# Antibody variants against Roseobacter ester cyclase

Target, ester cyclase from Roseobacter: MTSKNDTLRNWYATVWEAGELDEIPRFFVNQGGNSYSGGYALLPDFATATGELKEWLTILSTFVTGIRVNILHTIEEGDWISAMMEITCQRCDTGDHVTAYQQVSMRIVGGKIAESYPVFDFIRFFEQLGQLPPDTHALLLTGACLK

Starting antibody Fv (H: heavy chain, L: light chain, each numbered sequentially): VH: EVQLVESGGGLIQPGGSLRLSCAASGLKIRKNFMSWVRQAPGKGLEWVSVIYIKGNTNYADSVKGRFTISRDNSKNTLYLQMNSLRAEDTAVYYCARGNGYLDSWGQGTLVTVSS VL: DIQMTQSPSSLSASVGDRVTITCQASQDISGYLNWYQQKPGKAPKLLIYDASRLATGVPSRFSGSGSGTDFTFTISSLQPEDIATYYCQQGDSNPLTFGQGTRLEIK

In silico complex, binder last:
């Protein structure tokens, strides 16, 4: 029997760490009515389909490599599991380490993901990739706008 | 199975040049960080150079300006061009996969710089 | 450049002993510390990466721990085939730097 914790850990290990993107559908309940995410995905359309997740992870792999997911804490209630995690990788152009944090809540039924609601620290992630100016997060907290 | 095989080492006089090759199988050089590390006889390990996935390069200060790392993705081969060789460059030269940690290594090729 | 200092420089131990090697970085390297084994005439072999992650195919008697500047490598029960020189290496920033090595011998 696969626990909620095992399902969550296997999901990140197989798809995100190992890069086995063709395995994505196997982690979700019947595709007829299921979404990988109903919340704060990287892209709005990303939240609605597992095929779009595969496309985005393919694009991501062109500029970061060596994704590792360190699960720091989990909380379970009923069919739900929530996890706090540290995500690390390296930039493909500089080899520099990138560290960002994610919180996810998943509803897991029969060892499969029925719903997934990740919240990822995109600002810190893209600052480290050089796609946002350094200290964008601090600037925005002052009320300033990016140009 | 990943295999890395170095070649091109030998005896050379100071001021000379050599080009080392590293033939890879079981991985694509284009898709990996690739590094050179050297070890002087009876001494420890010294990082020499890396080529990043995007093709950018970096070098140890001791070799900067004299050594050039490069790759030929169609031949799946990594190179180290070594110019203006000095006695202190005498070492076994290893190619390795990786940047932060080096998880596959060749068996090394010996470069001896002696008059 | 980040200096890596291993202790001890050499040690002798008996088969079955618990062996511990330490490594200290001159500045905070987070968890980006690796351990390699090198036997005479052979290339180094990665055993532990990112402080505590076991490399593929490495026996579980090998382990690592630590963060920041202080790191520990342990062989829980020494085997005859573990005779080698062990190196720590920081993977936080270039230039990548190695410890001076610890030569391990069977008593």
């Amino acid at each position: 029997m696969t626990s909620k914790n095992d399902t969550l850990r296997n999901w990140y290990a197989t798809v995100w760490e190992a890069g086995e993107l063709d395995e994505i559908p196997r982690f979700f309940v019947n595709q007829g009515g299921n979404s990988y995410s109903g919340g704060y995905a990287l892209l709005p359309d990303f939240a609605t389909a597992t095929g779009e997740l595969k496309e985005w992870l393919t694009i991501l792999s062109t500029f970061v490599t060596g994704i590792r997911v360190n699960i720091l804490h989990t909380i379970e209630e009923g069919d739900w599991i929530s996890a706090m995690m540290e995500i690390t990788c390296q930039r493909c152009d500089t080899g520099d380490h990138v560290t960002a944090y994610q919180q996810v809540s998943m509803r897991i039924v029969g060892g499969k993901i029925a719903e997934s609601y990740p919240v990822f620290d995109f600002i810190r992630f893209f600052e480290q990739l050089g796609q946002l100016p350094p200290d964008t997060h601090a600037l925005l907290l002052t009320g300033a706008c990016l140009k | 199975e990943v295999q890395l095989v170095e070649s091109g080492g030998g005896l050379i006089q100071p001021g000379g040049s050599l080009r080392l090759s590293c033939a890879a199988s079981g991985l694509k050089i284009r898709k990996n960080f690739m590094s050179w590390v050297r070890q002087a006889p009876g001494k420890g390990l010294e990082w020499v150079s890396v080529i990043y996935i995007k093709g950018n390069t970096n070098y140890a200060d001791s070799v900067k300006g004299r050594f050039t790392i490069s790759r030929d993705n169609s031949k799946n081969t990594l190179y180290l061009q070594m110019n203006s060789l000095r006695a202190e460059d005498t070492a076994v030269y290893y190619c390795a996969r990786g940047n932060g940690y080096l998880d596959s290594w060749g068996q090394g090729t010996l470069v001896t710089v002696s008059s | 450049d980040i200096q890596m200092t291993q202790s001890p420089s050499s040690l002798s131990a008996s088969v079955g002993d618990r062996v511990t090697i330490t490594c200290q970085a001159s500045q905070d390297i987070s968890g980006y510390l690796n351990w390699y084994q090198q036997k005479p005439g052979k290339a180094p072999k990665l055993l532990i990466y990112d402080a505590s992650r076991l490399a593929t195919g490495v026996p579980s008697r090998f382990s690592g721990s630590g963060s920041g500047t202080d790191f520990t490598f342990t062989i829980s029960s020494l085997q005859p085939e573990d005779i080698a020189t062990y190196y720590c290496q920081q993977g936080d920033s270039n230039p990548l730097t190695f410890g001076q090595g610890t030569r391990l011998e069977i008593k």

All structures and binding outcomes here are computer predictions; none has been measured.

## 1. H: position 33 and L: position 53

The entry for H: F to W at position 33 (CDR-H1) with L: R to Y at position 53 (CDR-L2) lists its predicted effect on binding as strongly unfavorable. In the parent sequence, H: F33 packs against target T65, Q90, C92 and G95, while L: R53 lies along target R68 and hydrogen-bonds to target N70. With both changes the model finds no reliable placement, so no new contacts can be read. W is bulkier than F and may not fit the same space, but the two changes cannot be separated. The parent sequence stays.

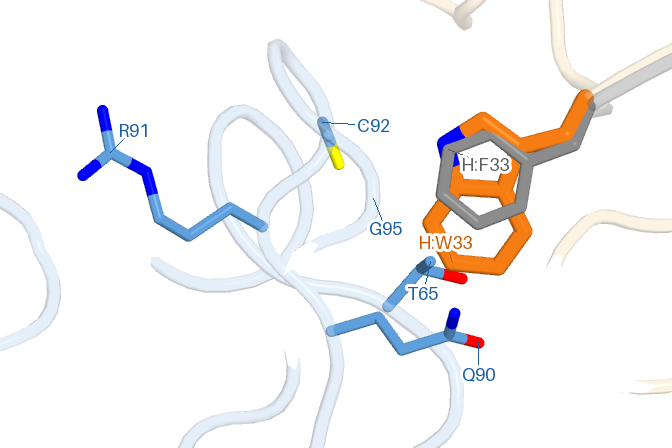
H: F to W at position 33, laid onto the earlier pose, with the old side chain gray, the new one orange and target residues T65, Q90, R91, C92 and G95 blue. Here and below, any dashes link polar atoms that lie close in one sampled model; the discussion ignores those that don't recur across predictions.

## 2. H: positions 53 and 54

In silico, H: I to V at position 53 with H: K to T at position 54, both in CDR-H2, should greatly lower affinity for the target. H: I53 packs on target T65 and C92, and its backbone pairs with the backbone of C92. H: K54 also pairs there, and its side chain hydrogen-bonds to the backbone of target T62. The variant has no dependable pose. T is shorter than K and uncharged, so it may not replace those contacts, though V could also contribute. Neither change is kept.

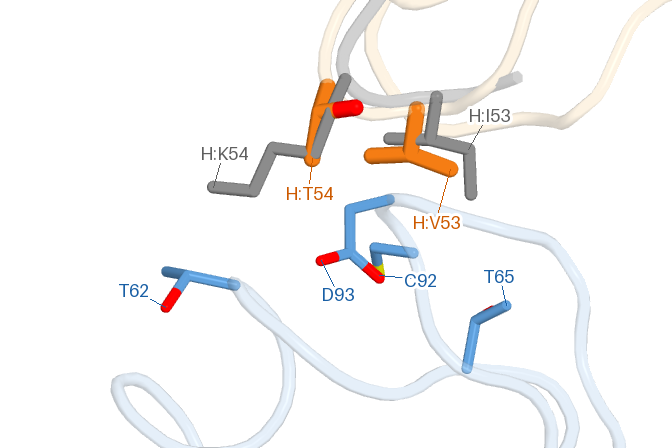
H: I to V at position 53 and K to T at position 54, shown with target residues T62, T65, C92 and D93.

## 3. H: positions 52 and 53

The variant with H: Y to P at position 52 and H: I to Q at position 53, modelled with the target, is seemingly a much weaker binder. In the parent sequence, H: Y52 in CDR-H2 packs on target D93, T94 and G95 and hydrogen-bonds to the backbone of T94. Its neighbor, H: I53, covers T65 and C92. The variant's position on the target is unclear. P lacks the aromatic ring that Y places here, and Q is polar where I is greasy; either may matter. The parent sequence is unchanged.

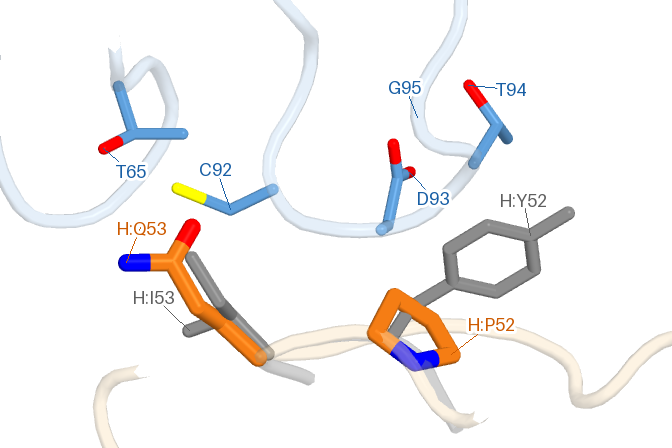
H: Y to P at position 52 and I to Q at position 53, laid onto the earlier pose, with target residues T65, C92, D93, T94 and G95.

## 4. H: positions 52 and 101, L: position 50

Predicted binding after H: Y to F at position 52 (CDR-H2), H: Y to F at position 101 (CDR-H3) and L: D to H at position 50 (CDR-L2) is far weaker. H: Y101 only grazes target R68 in the parent sequence, whereas L: D50 forms a salt bridge with it. The variant yields no trustworthy arrangement. Exchanging an acid for H removes a negative charge facing R68, a plausible cause, but the two lost hydroxyls cannot be ruled out. None of the three changes carries forward.

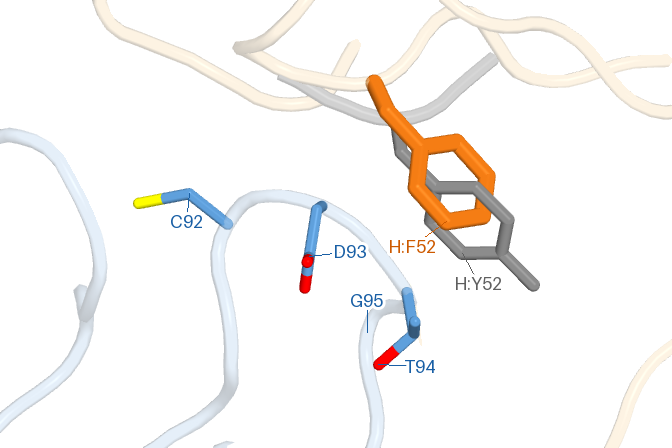
H: Y to F at position 52, shown with target residues C92, D93, T94 and G95.

## 5. L: positions 53 and 92

The entry for L: R to F at position 53 (CDR-L2) with L: D to K at position 92 (CDR-L3) lists its predicted effect on binding as strongly unfavorable. L: R53 packs on target R68 and hydrogen-bonds to target N70; L: D92 makes only slight contact with target H97. The model cannot place the variant with confidence. F has no polar group to replace the bond to N70, which may contribute, but the charge reversal at position 92 is a second possible cause. The parent sequence remains the starting design.

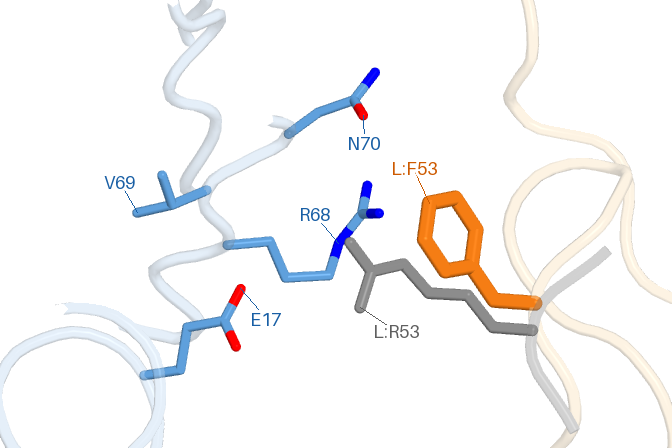
L: R to F at position 53, shown with target residues E17, R68, V69 and N70.

## 6. H: position 52, L: positions 30 and 31

In silico, H: Y to F at position 52 (CDR-H2), with L: S to K at position 30 and L: G to K at position 31 (both CDR-L1), should raise affinity for the target. H: F52 keeps the packing on target D93, T94 and G95 but loses the hydrogen bond to the backbone of T94. L: K31, where G made no steady contact, now forms a salt bridge with target E86. L: K30 still touches nothing steadily. The new pairing of opposite charges may outweigh the lost hydrogen bond, though the changes were made together. All three join the parent sequence.

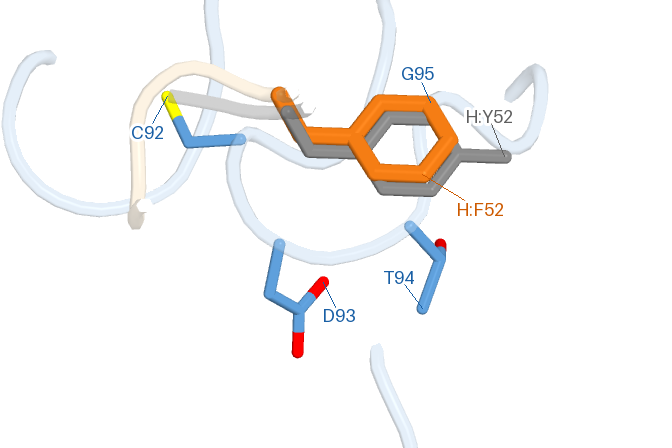
H: Y to F at position 52, shown with target residues C92, D93, T94 and G95.

## 7. H: position 101, L: positions 32 and 53

The variant with H: Y to W at position 101 (CDR-H3), L: Y to H at position 32 (CDR-L1) and L: R to D at position 53 (CDR-L2), modelled with the target, is seemingly a much weaker binder. In the current parent sequence, H: Y101 hydrogen-bonds to target R68 and L: Y32 packs on target H97. L: R53 forms a salt bridge with target E17 and bonds to the backbone of V69. The variant has no clear pose. D would put a negative charge near E17, a likely source of repulsion, but all three positions lose known contacts. The changes are dropped.

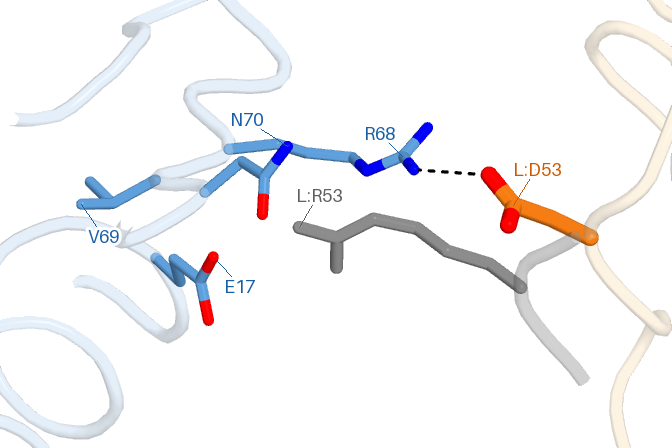
L: R to D at position 53, shown with target residues E17, R68, V69 and N70.

## 8. H: positions 58 and 101

Predicted binding after H: N to K at position 58 (CDR-H2) and H: Y to P at position 101 (CDR-H3) is stronger. H: K58 gains only a light touch on target T94, and H: P101 gives up the hydrogen bond to target R68. Nearby, H: N99 trades its side-chain bond to the backbone of G95 for a backbone bond to Q90, and L: Y49 begins packing on R68. These shifts do not clearly explain the gain, nor show which change matters. Both enter the parent sequence.

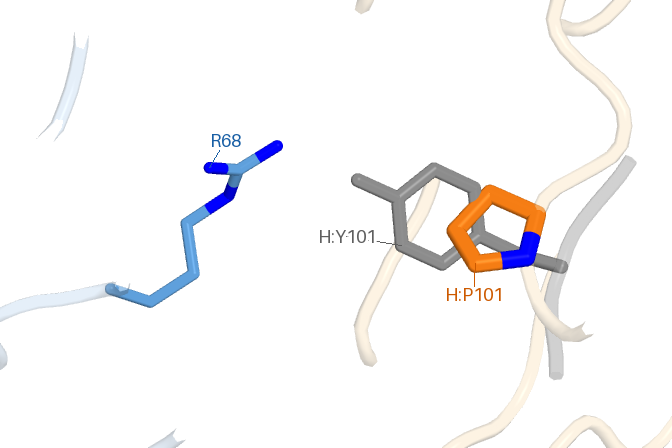
H: Y to P at position 101, shown with target residue R68.

## 9. H: position 99 and L: position 49

The entry for H: N to R at position 99 (CDR-H3) with L: Y to L at position 49 (framework) lists its predicted effect on binding as unfavorable. H: R99 keeps the backbone bond to target Q90 and adds packing on G95; L: L49 still packs on R68. Elsewhere, H: N56 gains a bond to the backbone of D93 and L: Y32 one to T99, but H: K54 loses its backbone pairing with C92 and L: R53 its bond to N70. Those two losses may tip the balance. The parent sequence stands.

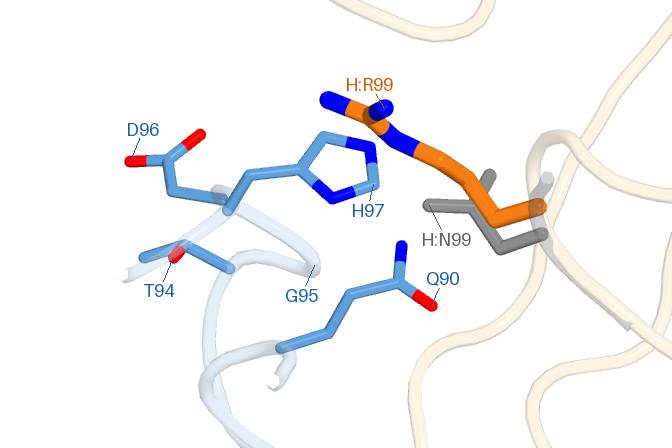
H: N to R at position 99, shown with target residues Q90, T94, G95, D96 and H97.

## 10. H: positions 33 and 58, L: position 50

In silico, H: F to Y at position 33 (CDR-H1), H: K to R at position 58 (CDR-H2) and L: D to G at position 50 (CDR-L2) should greatly lower affinity for the target. H: F33 packs on target T65, Q90, C92 and G95, while H: K58 and L: D50 only brush T94 and R68. No convincing pose emerges. Y adds a hydroxyl to a ring already packed on the target, which may fit poorly, but G also removes the acid near R68. Nothing is carried forward.

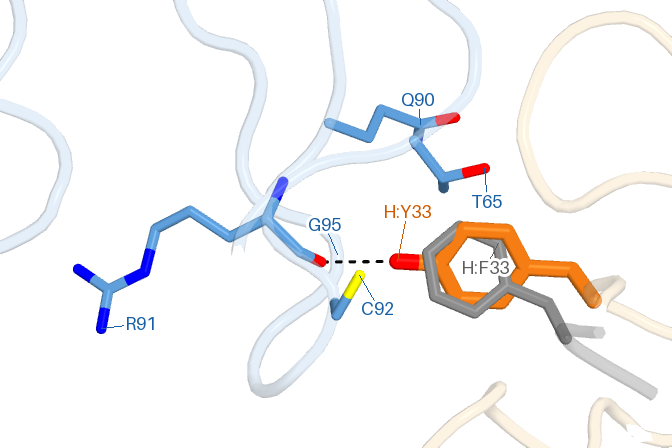
H: F to Y at position 33, shown with target residues T65, Q90, R91, C92 and G95.

## 11. L: positions 32, 53 and 92

The variant with L: Y to T at position 32 (CDR-L1), L: R to L at position 53 (CDR-L2) and L: D to E at position 92 (CDR-L3), modelled with the target, is seemingly a much weaker binder. L: Y32 packs on target H97, and L: R53 reaches E17, R68, V69 and N70. The model offers no settled pose. T lacks an aromatic ring and L lacks a charge, so either could cost contacts; D to E keeps its charge and looks a less likely cause. The parent sequence is retained.

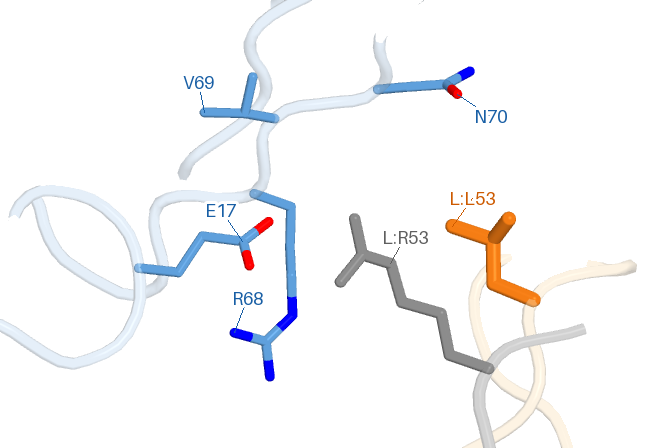
L: R to L at position 53, shown with target residues E17, R68, V69 and N70.

## 12. H: positions 52 and 53, L: position 92

Predicted binding after H: F to L at position 52, H: I to Q at position 53 (both CDR-H2) and L: D to E at position 92 (CDR-L3) is about the same. H: L52 still packs on target T94 and G95 but leaves D93. H: Q53 loses T65 and the backbone pairing with C92, yet bonds to the backbone of S61. L: E92 gains a backbone bond to H97, and H: K58 bonds to the backbone of T94, while H: F33 leaves G95. Gains and losses may roughly cancel. The parent sequence is kept.

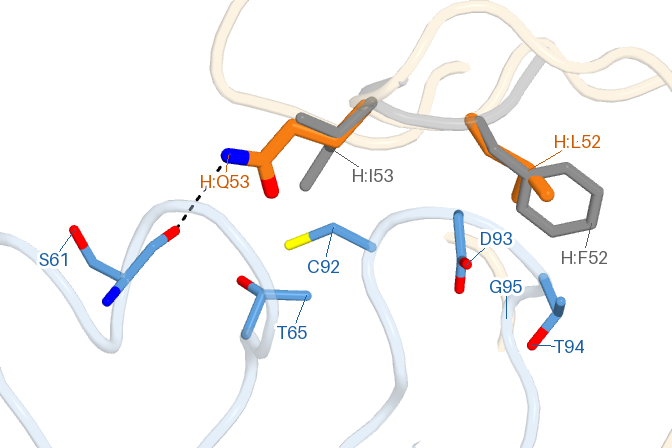
H: F to L at position 52 and I to Q at position 53, shown with target residues S61, T65, C92, D93, T94 and G95.

## 13. H: positions 33 and 56

The entry for H: F to H at position 33 (CDR-H1) with H: N to K at position 56 (CDR-H2) lists its predicted effect on binding as favorable. H: H33 keeps packing on target T65 and C92, and adds hydrogen bonds to Q90 and to the backbone of R91. H: K56 touches D93 less than N did. H: N99 regains its bond to the backbone of G95, and L: D50 packs on R68. A smaller, polar ring may suit position 33, though K56 could share the credit. Both changes join the parent sequence.

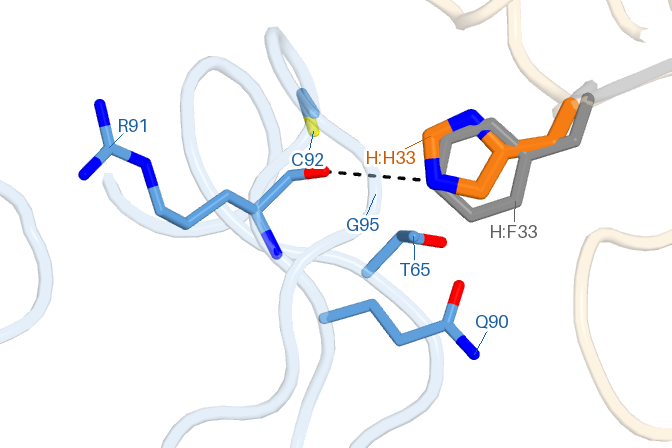
H: F to H at position 33, shown with target residues T65, Q90, R91, C92 and G95.

## 14. L: positions 52 and 92

In silico, L: S to P at position 52 (CDR-L2) with L: D to N at position 92 (CDR-L3) should leave affinity for the target about the same. Position 52 makes no steady contact before or after, and L: N92 grazes target H97 just as D did. L: D50, however, loses both its packing on R68 and its salt bridge with it. The contacts alone do not explain why so little changes overall. The parent sequence stays as it was.

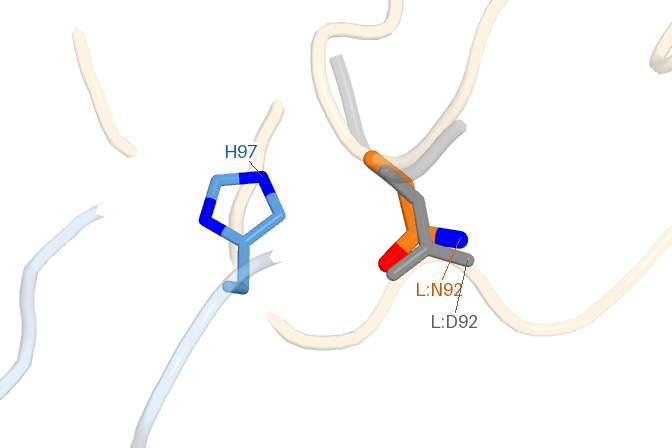
L: D to N at position 92, shown with target residue H97.

## The final sequence

The best design overall is the parent sequence from variant 13, with H: H33, F52, K56, K58 and P101 and L: K30 and K31. It is predicted to bind far more strongly than the starting antibody.

Final antibody Fv: VH: EVQLVESGGGLIQPGGSLRLSCAASGLKIRKNHMSWVRQAPGKGLEWVSVIFIKGKTKYADSVKGRFTISRDNSKNTLYLQMNSLRAEDTAVYYCARGNGPLDSWGQGTLVTVSS VL: DIQMTQSPSSLSASVGDRVTITCQASQDIKKYLNWYQQKPGKAPKLLIYDASRLATGVPSRFSGSGSGTDFTFTISSLQPEDIATYYCQQGDSNPLTFGQGTRLEIK

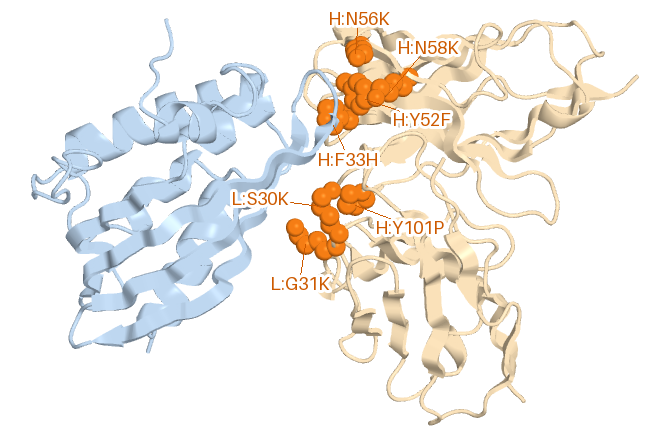
The whole final complex, with the target pale blue, the binder pale orange and the side chains that differ from the start shown as orange spheres.

## What this target wants from a binder

The predictions favor a heavy chain that lines the target's T62 to T65 and Q90 to G95 stretches. At H: 33 they favor H, a compact polar ring; W and Y both appear in much weaker variants, though never alone. H: 52 wants a greasy side chain over D93 to G95: F works, L seems tolerable, and P is suspect. Keeping H: I53 and K54 is the safer choice, since their backbones pair with C92, but Q at position 53 fails in one combination and holds level in another. H: N99 is worth keeping, while Y at H: 101 seems dispensable.

On the light chain, R at position 53 is the clearest preference: it meets E17, V69 and N70, and Y, F, D and L all appear only in much weaker variants, always with other changes. K at position 31 suits E86, and Y at position 32 suits H97. An acid at position 50 can pair with R68; H and G there coincide with large predicted losses, yet losing that contact in variant 14 costs little. Position 92 seems to tolerate E or N, while K remains doubtful. Above all, the predictions advise against removing charge near E17 or adding bulk at H: 33.